User: The target is Excreted virulence factor EspC, type VII ESX diderm, from Micrococcus terreus.

Target sequence: MPTINYQAVFTFLDRVDPVVLDMPEDKVAVEDAVADLKLAFGTTACAGRTESAGADNLGPALMDVIVQCENLAAGTREAATHWQAGDREMAVRAESQAVE

Starting binder: MSKKKKAKKLKKKAKTPKDRKLVALEIIRIYLKGFDETIEWLGELGAKKAKKKISKALKMIESKVS

The two are predicted to dock like this:
């Protein structure tokens, strides 16, 4: 049975967590840039199409990404925590049996 | 350079309406590249479906600028 390197997983997640935490702000920055693009089209039909693509397609897609990244990071940390706890519990049990 | 600093520098260069369109689109690309990079970090963990949605949405916006 392969041994999980949960220490490497925790190190990776510690790097990912601040990036994922910033994603809502990054989504706002994208939305602001879409609004700027809309304004640059002025009163043309392209302004309306730009707004619709941003609101109907890009915004929901970015929200889906944020939720999926949050869920993956949190779920992976939870799984690694359980694996780490399981390994420690098994080591304690083996030690207890050896004393007998 | 951070995405925020790159975006700020680009906004300073936007003098004409055409430049403003191109700058706005480039800022969108910069931030979406950041999302894509984060998805690839976590794509080893299963976030590929969301990557497709972002790519589709970006292509829709690009078609309106061209």
């Amino acid at each position: 049975m392969p041994t999980i390197n949960y220490q490497a997983v925790f190190t990776f997640l510690d790097r990912v967590d601040p990036v994922v935490l910033d994603m809502p702000e990054d989504k706002v920055a994208v939305e602001d840039a879409v609004a700027d693009l809309k304004l640059a089209f002025g009163t043309t039909a392209c302004a309306g199409r730009t707004e619709s693509a941003g609101a109907d397609n890009l915004g929901p897609a970015l929200m889906d990404v944020i939720v999926q990244c949050e869920n993956l990071a949190a779920g992976t940390r939870e799984a690694a925590t359980h694996w780490q706890a399981g390994d420690r519990e098994m080591a304690v049990r083996a030690e207890s049996q050896a004393v007998e | 350079m951070s995405k925020k600093k790159k975006a700020k520098k680009l906004k300073k260069k936007a003098k004409t309406p055409k430049d403003r369109k191109l700058v706005a689109l480039e800022i969108i690309r910069i931030y979406l590249k950041g999302f894509d990079e984060t998805i690839e970090w976590l794509g080893e963990l299963g976030a590929k479906k969301a990557k497709k949605k972002i790519s589709k949405a970006l292509k829709m916006i690009e078609s309106k600028v061209s």

Advisor: All structures and effects on binding described here come from computation, not experiment.

User: The first step makes four binder mutations: R20->K, A50->L, K53->E and K64->R. R20 grazes target A40, A50 touches target V65, K53 forms a salt bridge with target D64, and K64 lies against target R49.

Advisor: Predicted binding is about the same, so the starting design remains the template. L50 adds target D64 and Q68, but the salt bridge goes, and R64 puts positive charge near R49. Gains and losses may cancel.

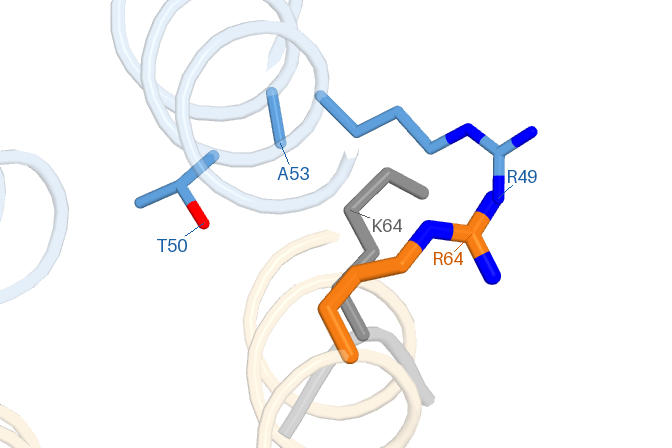
K64->R near target R49, T50 and A53, with the old side chain gray, the new one orange and target residues blue. Dashes in these pictures mark polar contacts in a single prediction; the text follows the consensus of the predictions, so the two can differ.

User: What about K64->L, replacing that lysine beside target R49?

Advisor: This is predicted to bind far better and becomes the template. L64 contacts target F41, R49 and T50. Leucine probably suits this partly nonpolar patch, and it brings no charge to repel the arginine.

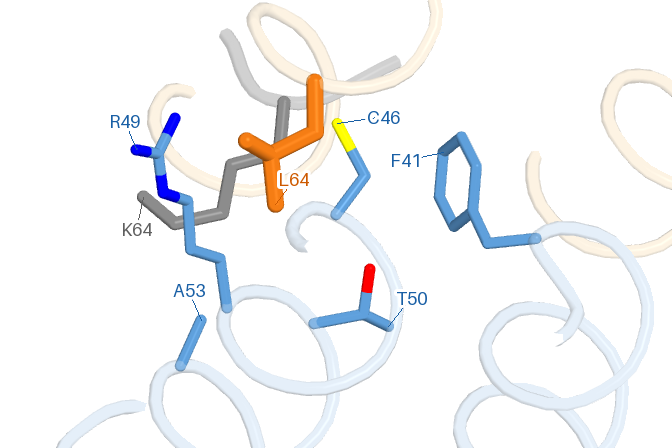
K64->L with target F41, C46, R49, T50 and A53.

User: Binder W41 covers target F12, R15, V16 and V19. What does W41->M do?

Advisor: The design is predicted to bind better, and M41 is kept. It touches only F12 and V16, so the contacts alone don't explain the gain. A flexible side chain may fit more easily than a rigid ring.

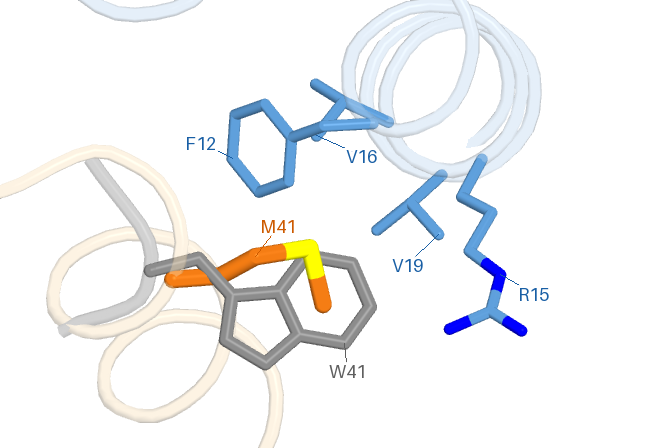
W41->M with target F12, R15, V16 and V19.

User: Next come A47->L and M60->E. The backbone of A47 hydrogen-bonds to target Q68, and M60 touches target N57.

Advisor: Predicted binding hardly moves, and the template stands. L47 meets target V65 and Q68, and E60 forms a salt bridge with target R49. Losing the hydrogen bond, along with contacts from binder A50 and A57, may offset this.

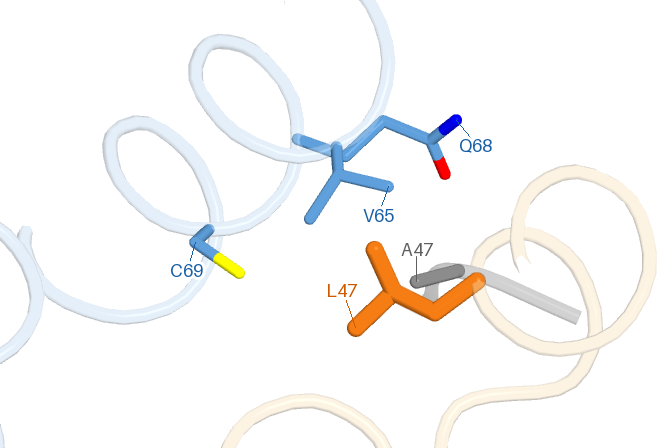
A47->L with target V65, Q68 and C69.

User: And A47->L alone, at the alanine bonded to target Q68?

Advisor: Again the prediction is level, so A47 stays. Leucine rests against target Q68 and C69, perhaps an even trade for the hydrogen bond.

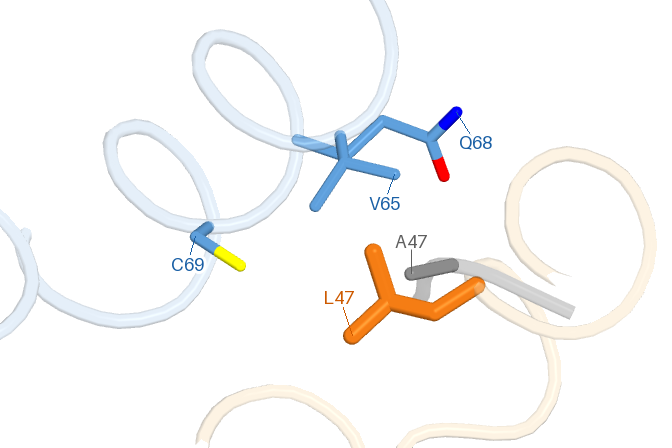
A47->L beside target V65, Q68 and C69.

User: How about K21->L with V65->A? Binder K21 lies across target L37, A40 and F41, and binder V65 touches the same L37.

Advisor: The pair is predicted to bind far worse and is dropped. L21 keeps the lysine's partners, while A65 leaves L37 and only brushes F41. The lost valine packing may be responsible, though neither mutation is isolated.

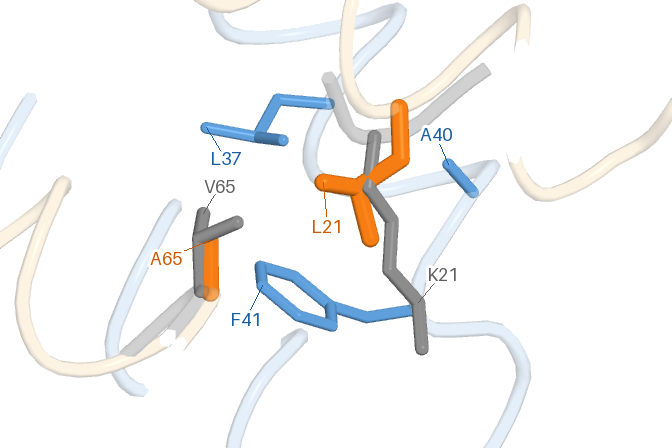
K21->L and V65->A with target L37, A40 and F41.

User: Now take F35->P, T38->A, M60->E and I61->L. On the target, F35 touches M23, D26, K27, L62 and I66; T38 touches V19 and M23; M60 touches N57; and I61 touches A53.

Advisor: Together they are predicted to bind better, and all four enter the template. P35 retains target M23, D26 and L62, and A38 retains M23. E60 pairs with target R49, while L61 adds target L37 and T50. Smaller side chains may let the helix settle differently, although proline usually strains helices. No single mutation can take the credit.

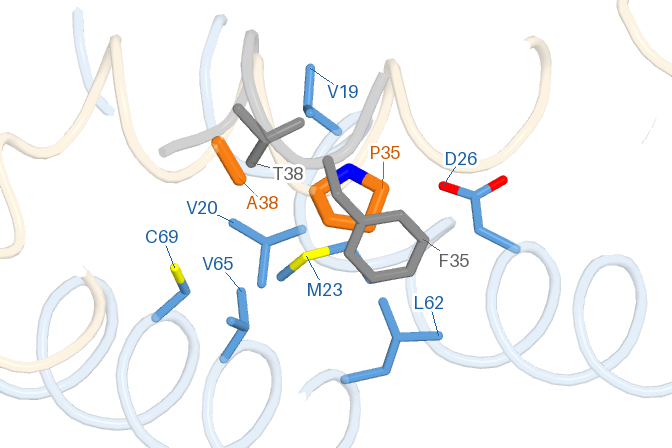
F35->P and T38->A with target V19, V20, M23, D26, L62, V65 and C69.

User: What of L42->W and E44->M? L42 contacts target F12, V16, C69 and L72, while E44, in a loop, has no lasting partner.

Advisor: The design is predicted to bind about as well, leaving the template unchanged. W42 adds target L13 and A73, and M44 reaches C69 and L72, but binder E37 loses target V19. Leucine may already fill this site adequately.

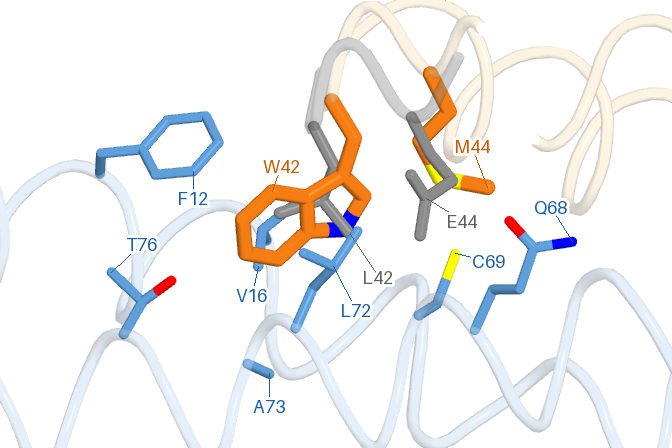
L42->W and E44->M with target F12, V16, Q68, C69, L72, A73 and T76.

User: The next step is L32->H with A50->E. L32 touches target V30 and L62, and A50 touches target A61.

Advisor: This combination is predicted to bind far worse and is discarded. H32 holds no stable contact, and E50 hydrogen-bonds to target Q68 but sits near the negative target D64. Binder R20 also takes over K21's contacts. Lost hydrophobic packing and charge repulsion could both contribute.

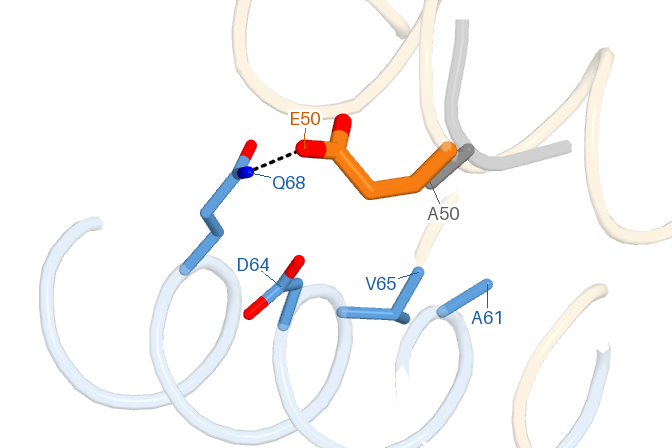
A50->E with target A61, D64, V65 and Q68.

User: What if E37->M accompanies A47->L? E37 touches target V19, and A47 now only skims target V65 and Q68.

Advisor: The result is predicted to bind better and becomes the template. M37 offers V19 a nonpolar partner, and L47 spans target V65, Q68, C69 and L72. Since A47->L was neutral earlier, the gain may come from methionine, the changed surroundings, or both.

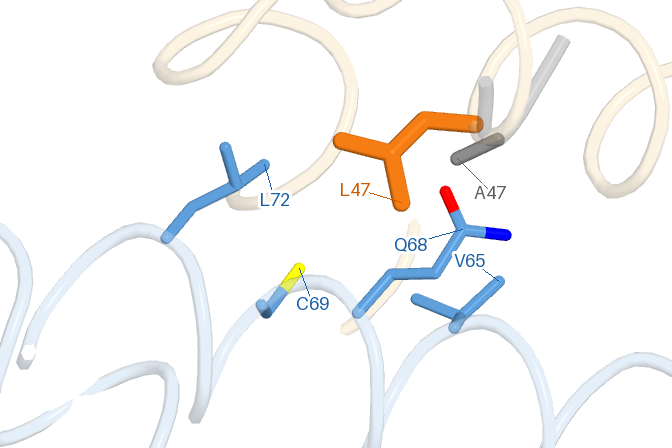
A47->L with target V65, Q68, C69 and L72.

User: Binder Y31 lies against target D26 and A29. How does Y31->L fare?

Advisor: It is predicted to bind worse, so tyrosine stays. L31 touches target A29 and V30 but leaves D26, and binder L32 loses V30. The longer ring with its polar tip probably suits this partly charged surface.

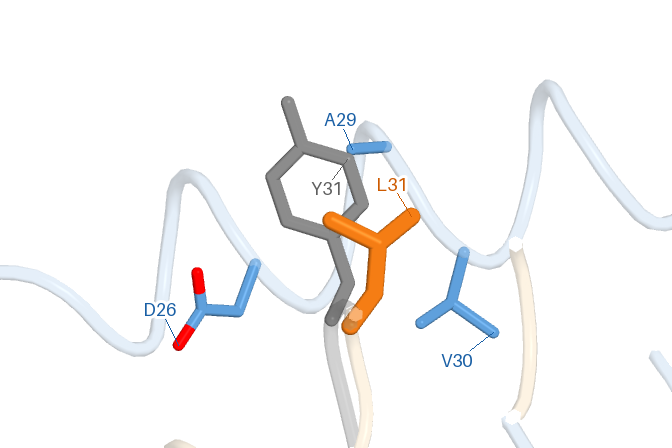
Y31->L with target D26, A29 and V30.

User: And I39->W, where the isoleucine meets target V65?

Advisor: With tryptophan, the design is predicted to bind far worse, and I39 is retained. W39 finds no lasting partner, and binder L47 loses target C69. The ring is probably too bulky here.

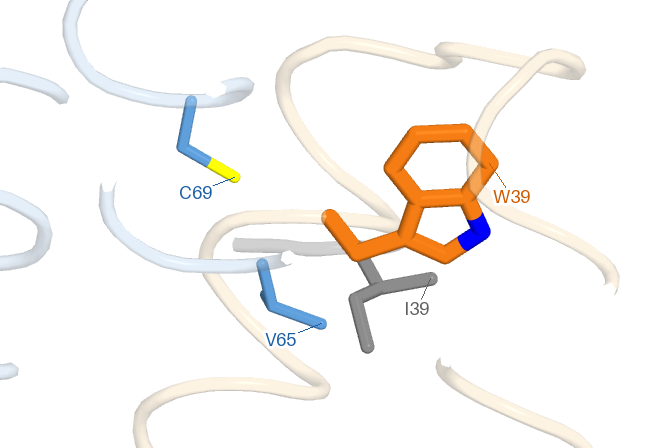
I39->W with target V65 and C69.

User: Consider I28->V, G34->H, P35->I and E60->W. On the target, I28 touches A33 and V34, G34 grazes V19 and D26, P35 contacts M23, D26 and L62, and E60 pairs with R49.

Advisor: The set is predicted to bind far worse and is not kept. V28 loses V34, H34 only skims D26, and W60 gives up the salt bridge without finding another partner. I35 keeps proline's contacts. Several losses may add up, but their shares are unknown.

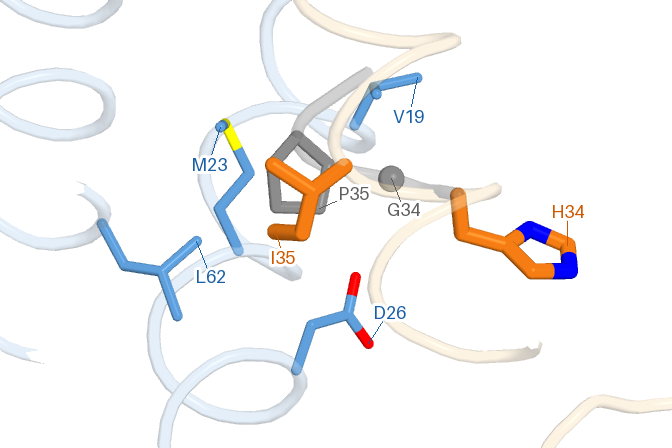
P35->I and G34->H with target V19, M23, D26 and L62.

User: What does V65->E do at the binder valine touching target L37?

Advisor: The mutant is predicted to bind worse, so valine remains. E65 leaves L37 and merely brushes target F41, as alanine did. Both results suggest this position needs enough nonpolar bulk to meet L37.

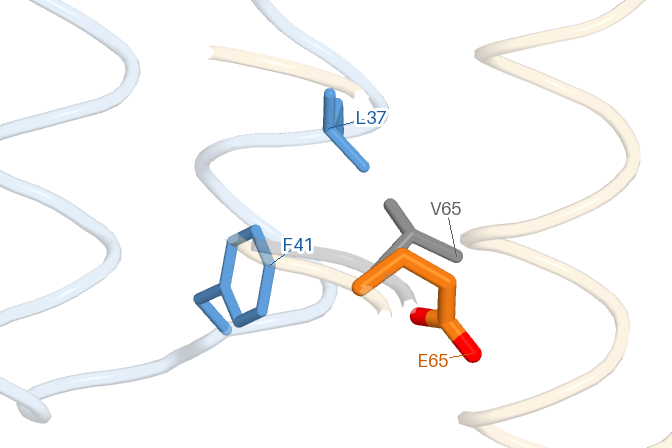
V65->E with target L37 and F41.

User: How about L42->A with E60->N? L42 touches target F12, V16 and C69, and E60 pairs with target R49.

Advisor: These are predicted to bind far worse, and the template holds. A42 just grazes target L72, N60 has no stable partner, and binder M37 and L47 each lose a contact. An emptied hydrophobic site is a plausible cause, possibly compounded by the missing salt bridge.

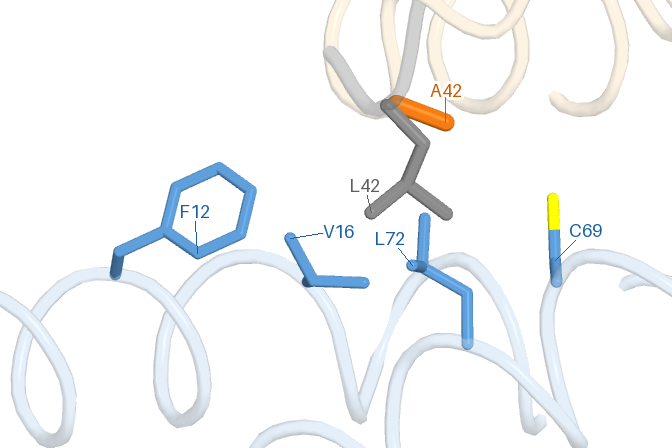
L42->A with target F12, V16, C69 and L72.

User: Next are K21->W and A24->L. K21 contacts target L37, A40 and F41, and A24 touches L37.

Advisor: This version is predicted to bind far worse, so neither is kept. W21 loses A40, while L24 adds target D36. These small contact changes don't explain the drop, though two larger side chains might crowd L37.

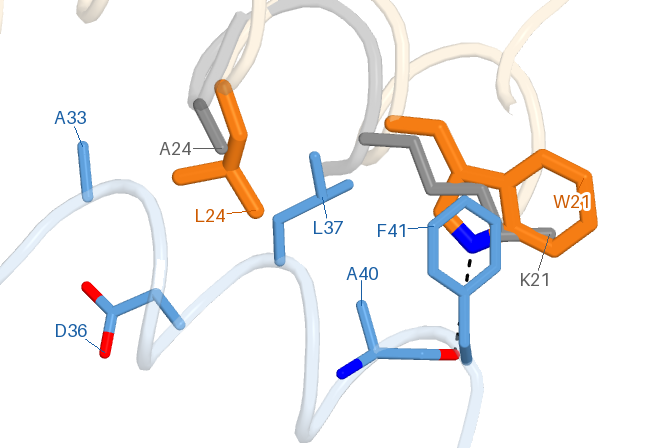
K21->W and A24->L with target A33, D36, L37, A40 and F41.

User: And L42->F with L64->F? L42 meets target F12, V16 and C69, while L64 meets target F41, C46, R49 and T50.

Advisor: Predicted binding is essentially unchanged, and both leucines stay. F42 adds target L72 and A73, and F64 keeps the same partners. Binder E60 loses its salt bridge and a few other contacts shift. Both sites seem to tolerate rings without clear benefit.

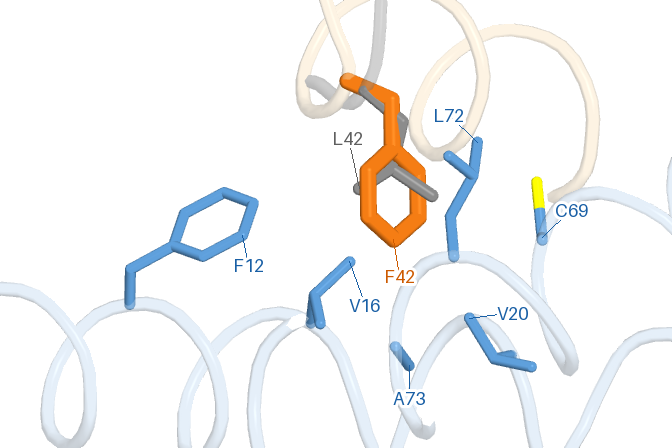
L42->F with target F12, V16, V20, C69, L72 and A73.

User: Which design is best overall, and what does this target want?

Advisor: The best carries F35->P, E37->M, T38->A, W41->M, A47->L, M60->E, I61->L and K64->L. It is predicted to bind far better than the start, with a confidently modelled interface.

Final binder: MSKKKKAKKLKKKAKTPKDRKLVALEIIRIYLKGPDMAIEMLGELGLKKAKKKISKALKELESLVS

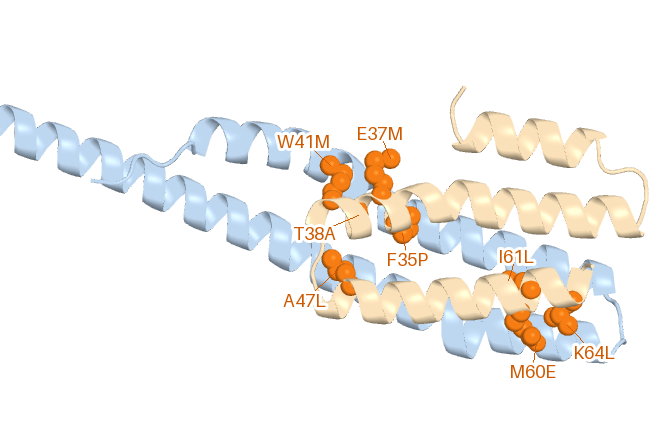
The final complex, with the target pale blue, the binder pale orange and side chains that differ from the start as orange spheres.

The predictions favor medium-sized nonpolar side chains against the target's helices. The clearest case is leucine at binder position 64, against target F41, C46, R49 and T50. Single mutations also support binder M41 near target V16, I39 against target V65, Y31 beside target D26, and V65 against target L37.

Grouped mutations give less certain support to binder L32, M37, L42, L47 and L61 on nonpolar patches, compact residues at 35 and 38, and glutamate at 60 opposite target R49.

The predictions argue against positive charge beside target R49, tryptophan at binder 39 or 41, and glutamate at binder 65. More tentatively, they disfavor negative charge near target D64, histidine at binder 32, alanine at 42 or 65, and enlarging 21 and 24 together. Extra contacts alone do not reliably improve predicted binding.